An arginine on a strand of the target, a GFA family protein, offered the binder both a positive charge and a long aliphatic stem to lie against. Beside it ran a loop rich in cysteine and glycine. The binder was a nanobody, and its starting design reached this site with all three CDRs and a framework leucine. All structures and binding outcomes described here were computed by a predictive model, and none was measured in an experiment.

Target sequence: MATLRGSCQCGGVRFELPDHFLSMSFCHCATCKKISGGVGTASGGVRTESIRLLAGEELVRTYQPEEGSAKTFCSVCGSNLFGSGWPNSEFTSVRLSAIDTPFEKRPDGHIYVRSLAAWETLPDDGLERFEAGRRS

Starting nanobody sequence: EVQLVESGGGLVQPGGSLTLSCAASGFTGNIDLSAWYRQAPGKKRELVAGILKYNVLVYMDSVKGRFTISRDNAKNSVYLQMNSLRAEDTAVYYCATVIDESGKWVDVWGQGTLVTVSS

Residues are numbered sequentially along each chain, without an antibody numbering scheme, which makes that target arginine Arg14. Each candidate was built from and compared with the working design, the best one so far.

The first candidate changed Asp107 to Tyr in CDR3 and was predicted to strengthen binding. The aspartate had formed a salt bridge with target Arg14, whereas the tyrosine only grazed target Leu54 and Ala55. Elsewhere, however, binder Asp32 took over the pairing with Arg14, and binder Asp100 paired with target Arg5, which may have more than repaid the loss. Tyr107 was carried forward.

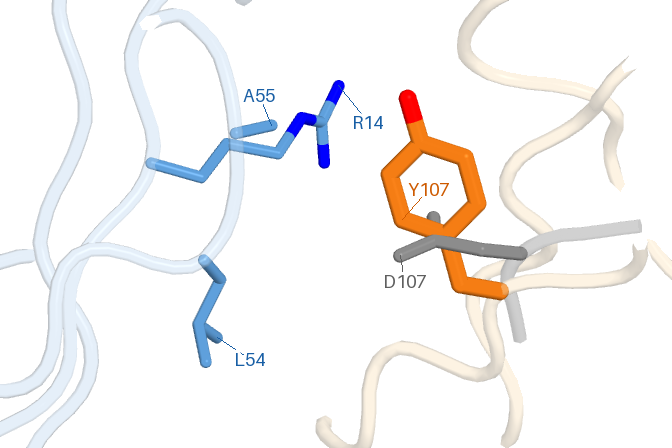
Asp107 to Tyr is shown with the old side chain in gray, the new one in orange, and target Arg14, Leu54 and Ala55 in blue. The close-ups each come from a single predicted structure, whose polar contacts are dashed; the text follows the consensus of the predictions, so the two can differ.

Changing Lys104 to Arg, also in CDR3, left predicted affinity about the same. Lysine had hardly reached target Arg5, while arginine lay against target Thr3 and formed a salt bridge with Glu16. It also came near target Arg52, whose like charge may have offset the gain. The substitution was set aside.

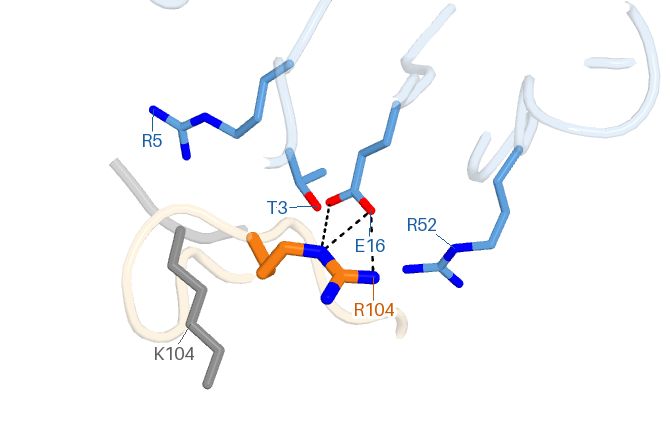
Lys104 to Arg is shown with target Thr3, Arg5, Glu16 and Arg52.

The next candidate combined Lys53 to Arg in CDR2 with Lys104 to Arg, and the pair was predicted to boost binding. Arg53 kept the lysine's backbone hydrogen bond to target Cys10 and added hydrogen bonds to target Ser7 and the Cys8 backbone, as suits a guanidinium group rich in donors. Arg104 again paired with target Glu16. Since Arg104 alone had made little difference, the gain probably came from Arg53, by itself or with its partner. Both joined the working design.

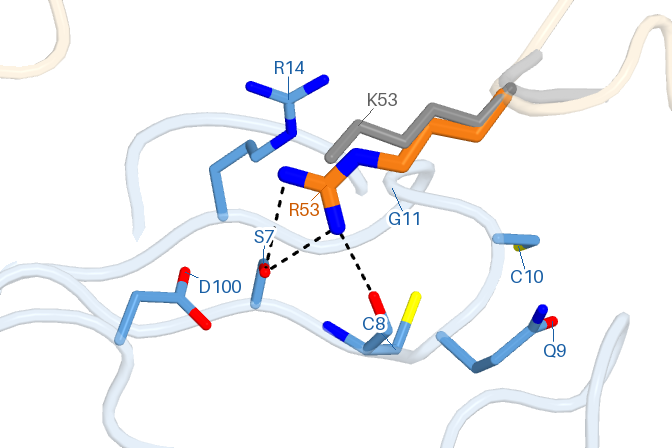
Lys53 to Arg is shown beside the target stretch from Ser7 to Gly11 and Arg14.

With Arg104 changed to Asn, predicted affinity was lower. The short, neutral amide gave up target Thr3 and Glu16, and the salt bridge from binder Asp100 to target Arg5 disappeared too. Given that lysine and arginine had performed alike, a long, positive side chain may help to seat this part of CDR3. Arg104 stayed.

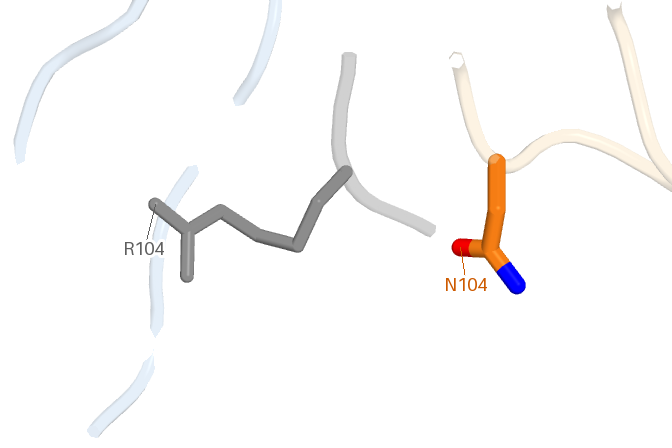
Arg104 to Asn is shown with the old binder laid onto the new pose and no target residue near enough to draw.

In CDR1, Leu33 to Tyr was predicted to be advantageous. Leucine had only brushed target Gly11, Gly12 and Arg14, but the larger ring rested against Arg14 and Ala55. An aromatic face is a good partner for arginine, and it plausibly filled space that leucine had left open. Binder Trp105 also gained contact with target Phe15, and Tyr33 was kept.

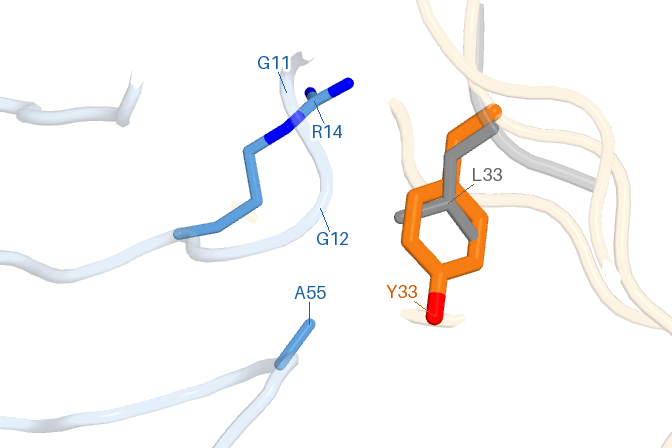
Leu33 to Tyr is shown among target Gly11, Gly12, Arg14 and Ala55.

At the same position, Tyr33 to His was predicted to weaken binding. The smaller, more polar ring settled on target Gly12 instead of Arg14 and Ala55, and binder Trp105 lost its hold on Phe15. Taken with leucine, this suggested that reach mattered as well as ring character. The working design retained tyrosine.

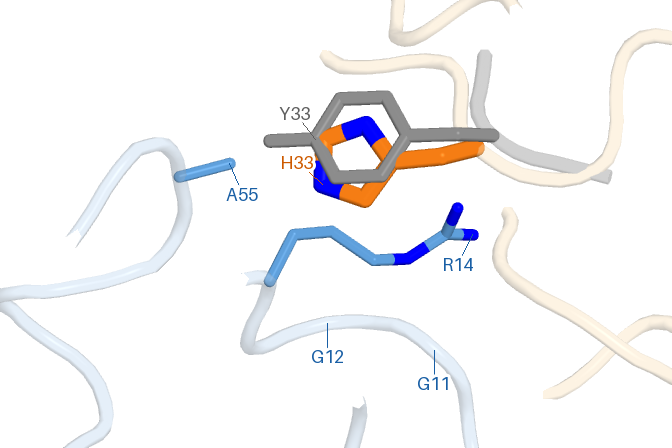
Tyr33 to His is shown with target Gly11, Gly12, Arg14 and Ala55.

Trp105 to Ser in CDR3 was predicted to diminish binding greatly. Tryptophan had spread across target Arg5, Arg14, Phe15 and Leu54, with hydrogen bonds to the backbone of Gly6 and Phe15. The serine variant could not be placed reliably on the target and was dropped. Losing so broad a surface probably removed an anchor of the interface.

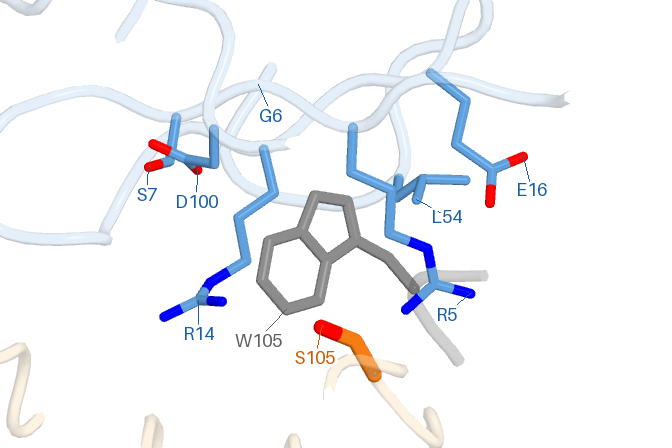
Trp105 to Ser is shown with target residues including Arg5, Gly6, Arg14, Glu16 and Leu54.

Predicted affinity was far lower when Asp32 was changed to Glu in CDR1. Glutamate kept both the salt bridge and the backbone hydrogen bond with target Arg14, so its own contacts did not explain the fall. Its extra methylene may have displaced its neighbors, since binder Tyr33 came away from Arg14, and binder Tyr54 and Val56 from the target loop. Asp32 remained.

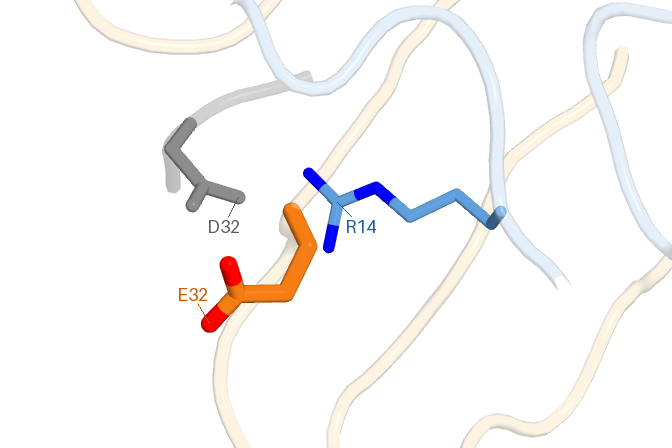
Asp32 to Glu is shown next to target Arg14.

Asp32 to Lys, together with Tyr54 to Phe in CDR2, was predicted to be severely damaging. Aspartate had paired with target Arg14 and tyrosine had rested on target Gln9, but the variant yielded no trustworthy arrangement to inspect. Repulsion between lysine and Arg14 was a plausible cause, although the two effects could not be separated. Neither substitution was kept.

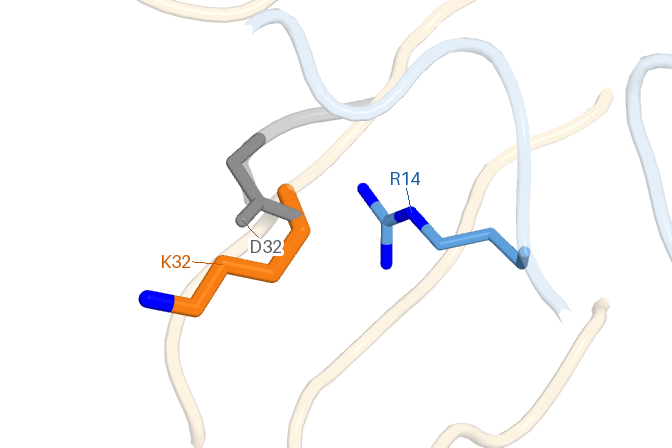
Asp32 to Lys is shown near target Arg14, with the variant laid onto the earlier design's pose.

Another candidate joined Arg53 to Thr in CDR2 with Asp100 to Tyr in CDR3, and it was predicted to weaken binding sharply. It removed both the side chain that bonded to target Ser7 and Cys8 and the charge that paired with target Arg5. The modelled complex was too uncertain to read, and either loss could have been responsible. The working design stood.

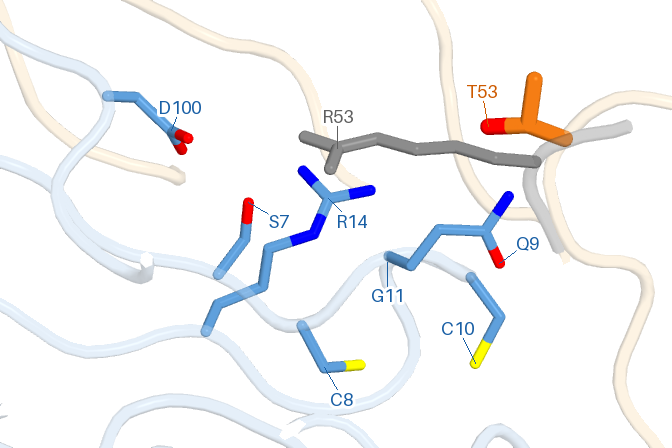
Arg53 to Thr is shown near target Ser7 to Gly11 and Arg14, with the variant laid onto the earlier design's pose.

Val106 to Asn in CDR3 gave a much lower predicted affinity. Valine had only skimmed target Leu54, and asparagine made no lasting contact, so direct interactions explained little. Binder Tyr33, Val56 and Asp100 all lost some packing against the target, which hinted that the branched, nonpolar valine supported the shape of the binding surface. It was retained.

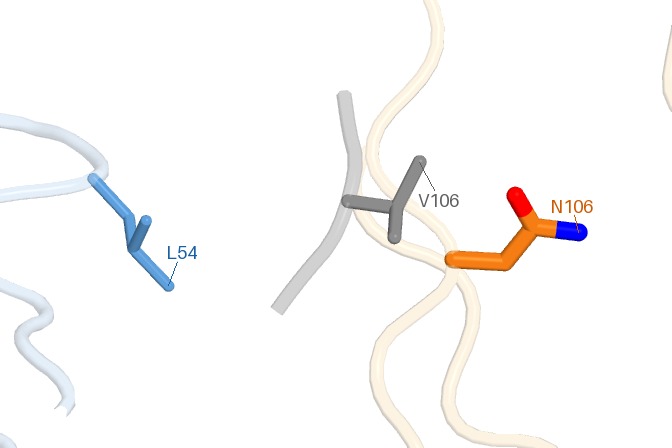
Val106 to Asn is shown beside target Leu54.

Changing Arg53 to Leu was predicted to diminish binding markedly. Leucine preserved the backbone bond to target Cys10 and still lay against Cys10 and Gly11, but its hydrocarbon side chain could not bond to Ser7 or Cys8. Binder Trp105 also lost its hydrogen bonds to target Gly6 and Phe15. Packing alone seemed insufficient here, and Arg53 stayed.

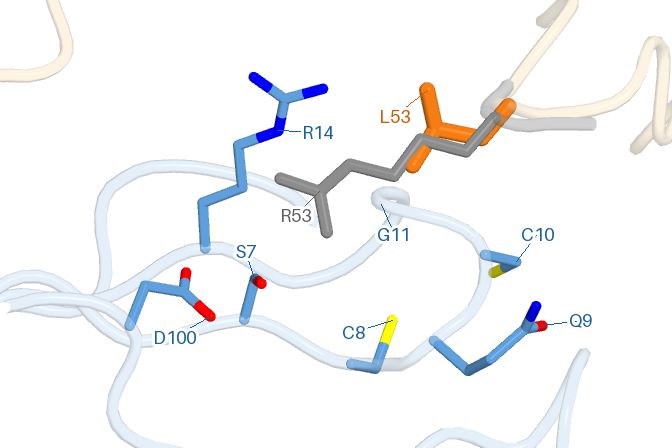
Arg53 to Leu is shown against target Ser7 to Gly11 and Arg14.

Ser34 to Met in CDR1 was predicted to strengthen binding. Neither residue made sustained contact with the target, so the interface offered no explanation. Methionine may have improved packing within the nanobody, next to Asp32 and Tyr33, but that remained conjecture. Met34 entered the working design.

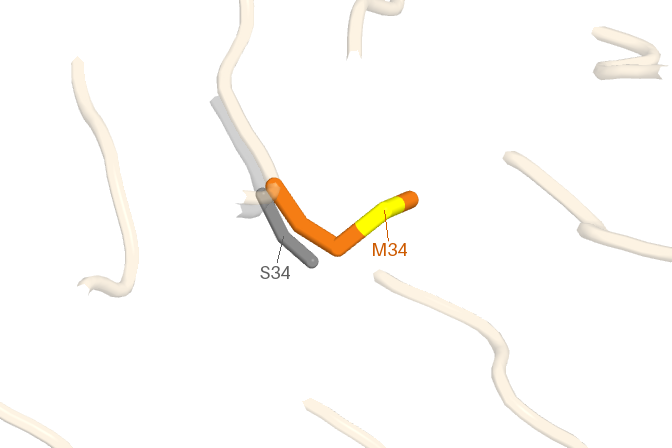
Ser34 to Met is shown with no target residue close enough to draw.

For the combination of Val56 to Ile in CDR2 and Trp105 to Tyr in CDR3, predicted affinity was far lower. Isoleucine touched target Cys10 just as valine had. Tyrosine covered much of the tryptophan's footprint but lacked its hydrogen bonds to target Gly6 and Phe15, and binder Gly103 lost its bond to Arg5. The ring change looked the likelier cause, though it was not tested alone. Both substitutions were discarded.

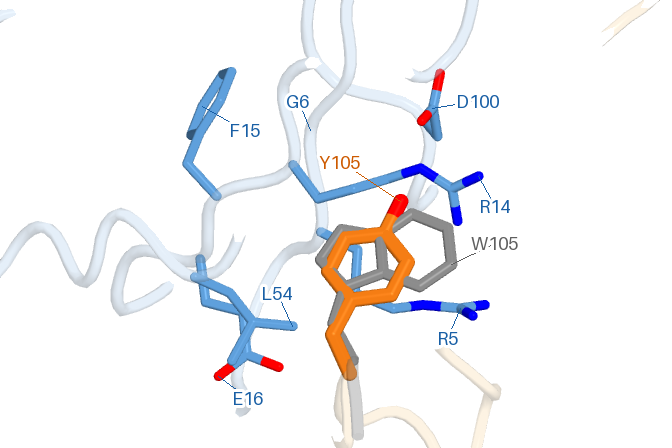
Trp105 to Tyr is shown with target residues including Arg5, Gly6, Arg14, Phe15, Glu16 and Leu54.

Val58 to Ile in CDR2 was predicted to be tolerated, with little change either way. The added carbon turned a glancing approach to target Leu59 and Val76 into closer packing, but this nonpolar patch apparently had little more to give. Val58 was left in place.

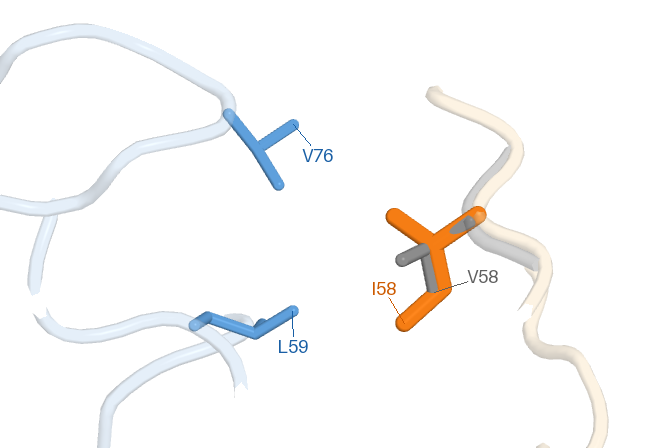
Val58 to Ile is shown with target Leu59 and Val76.

Asp32 to Tyr was predicted to be highly damaging. The bulky, neutral ring could not reproduce the salt bridge to target Arg14, and no dependable binding geometry emerged. Alongside the glutamate result, this suggested that the position needed both a negative charge and a short side chain. The aspartate was kept.

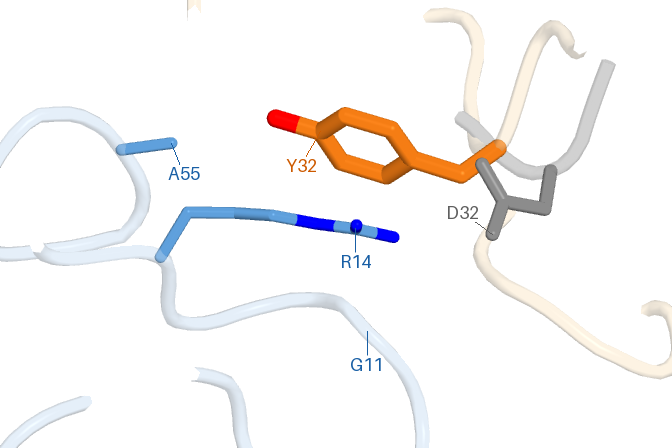
Asp32 to Tyr is shown with target Gly11, Arg14 and Ala55.

Tyr54 to Thr and Arg104 to Tyr, made together, were predicted to weaken binding greatly. Threonine no longer reached target Gln9. Tyr104 still lay against target Thr3 and Glu16 and gained a hydrogen bond to Thr3, but it had no charge for the salt bridge. The cost could not be assigned to either substitution, and neither was carried forward.

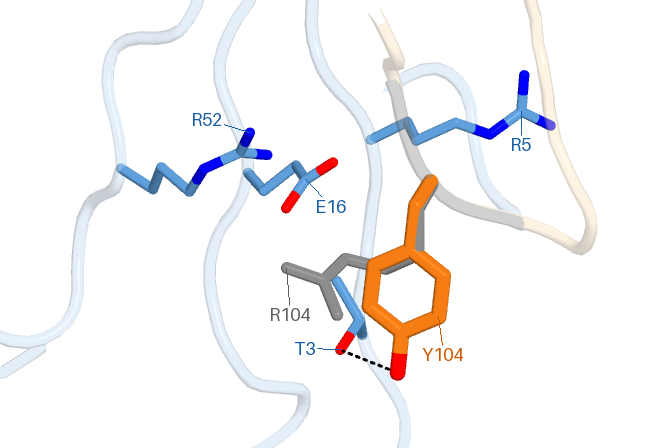
Arg104 to Tyr is shown with target Thr3, Arg5, Glu16 and Arg52.

With Tyr54 changed to Ile, predicted affinity was essentially unchanged. Isoleucine also gave up target Gln9, so that contact appeared dispensable. This pointed toward Tyr104 as the problem in the previous candidate, although threonine and isoleucine need not behave alike. The working design kept Tyr54.

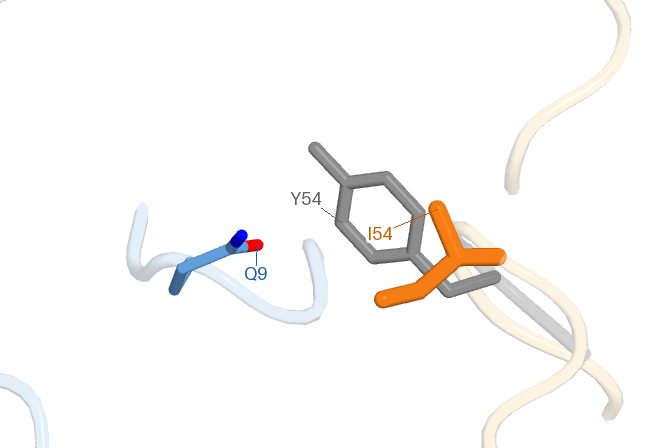
Tyr54 to Ile is shown next to target Gln9.

The best design of the series carried Leu33 to Tyr, Ser34 to Met, Lys53 to Arg, Lys104 to Arg and Asp107 to Tyr. Its predicted affinity was far higher than that of the start, and its interface was modelled with confidence.

Final nanobody sequence: EVQLVESGGGLVQPGGSLTLSCAASGFTGNIDYMAWYRQAPGKKRELVAGILRYNVLVYMDSVKGRFTISRDNAKNSVYLQMNSLRAEDTAVYYCATVIDESGRWVYVWGQGTLVTVSS

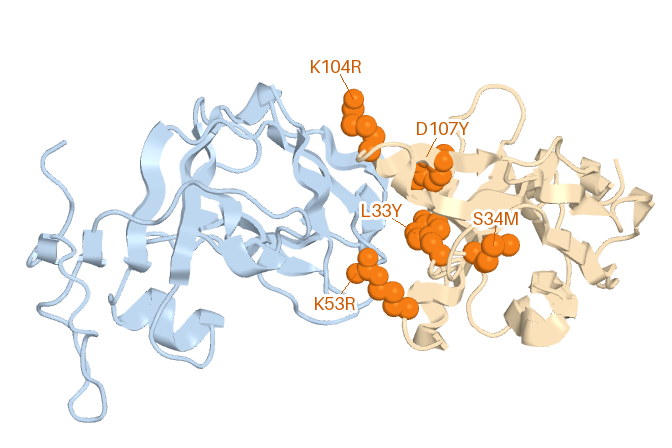
The whole final complex is shown with the target in pale blue, the binder in pale orange, and the side chains that differ from the start as orange spheres.

For this target, the predictions favored a binder that surrounded target Arg14 with a short acid at position 32, a tyrosine at 33 and a tryptophan at 105, whose broad ring also covered target Arg5, Phe15 and Leu54. They favored arginine at binder position 53 for hydrogen bonds to target Ser7 and Cys8, and a long, positive side chain at 104 near target Glu16. Binder Asp100 supplied a partner for target Arg5, although its contribution was never isolated. Tyr107, Met34 and Val106 were also preferred in the binder, the last two perhaps for indirect reasons, while positions 54 and 58 accepted isoleucine. The changes to avoid, by these predictions, were lengthening or removing the acid at 32, shrinking the rings at 33 and 105, stripping the hydrogen bond donors from 53, and placing asparagine at 104 or 106.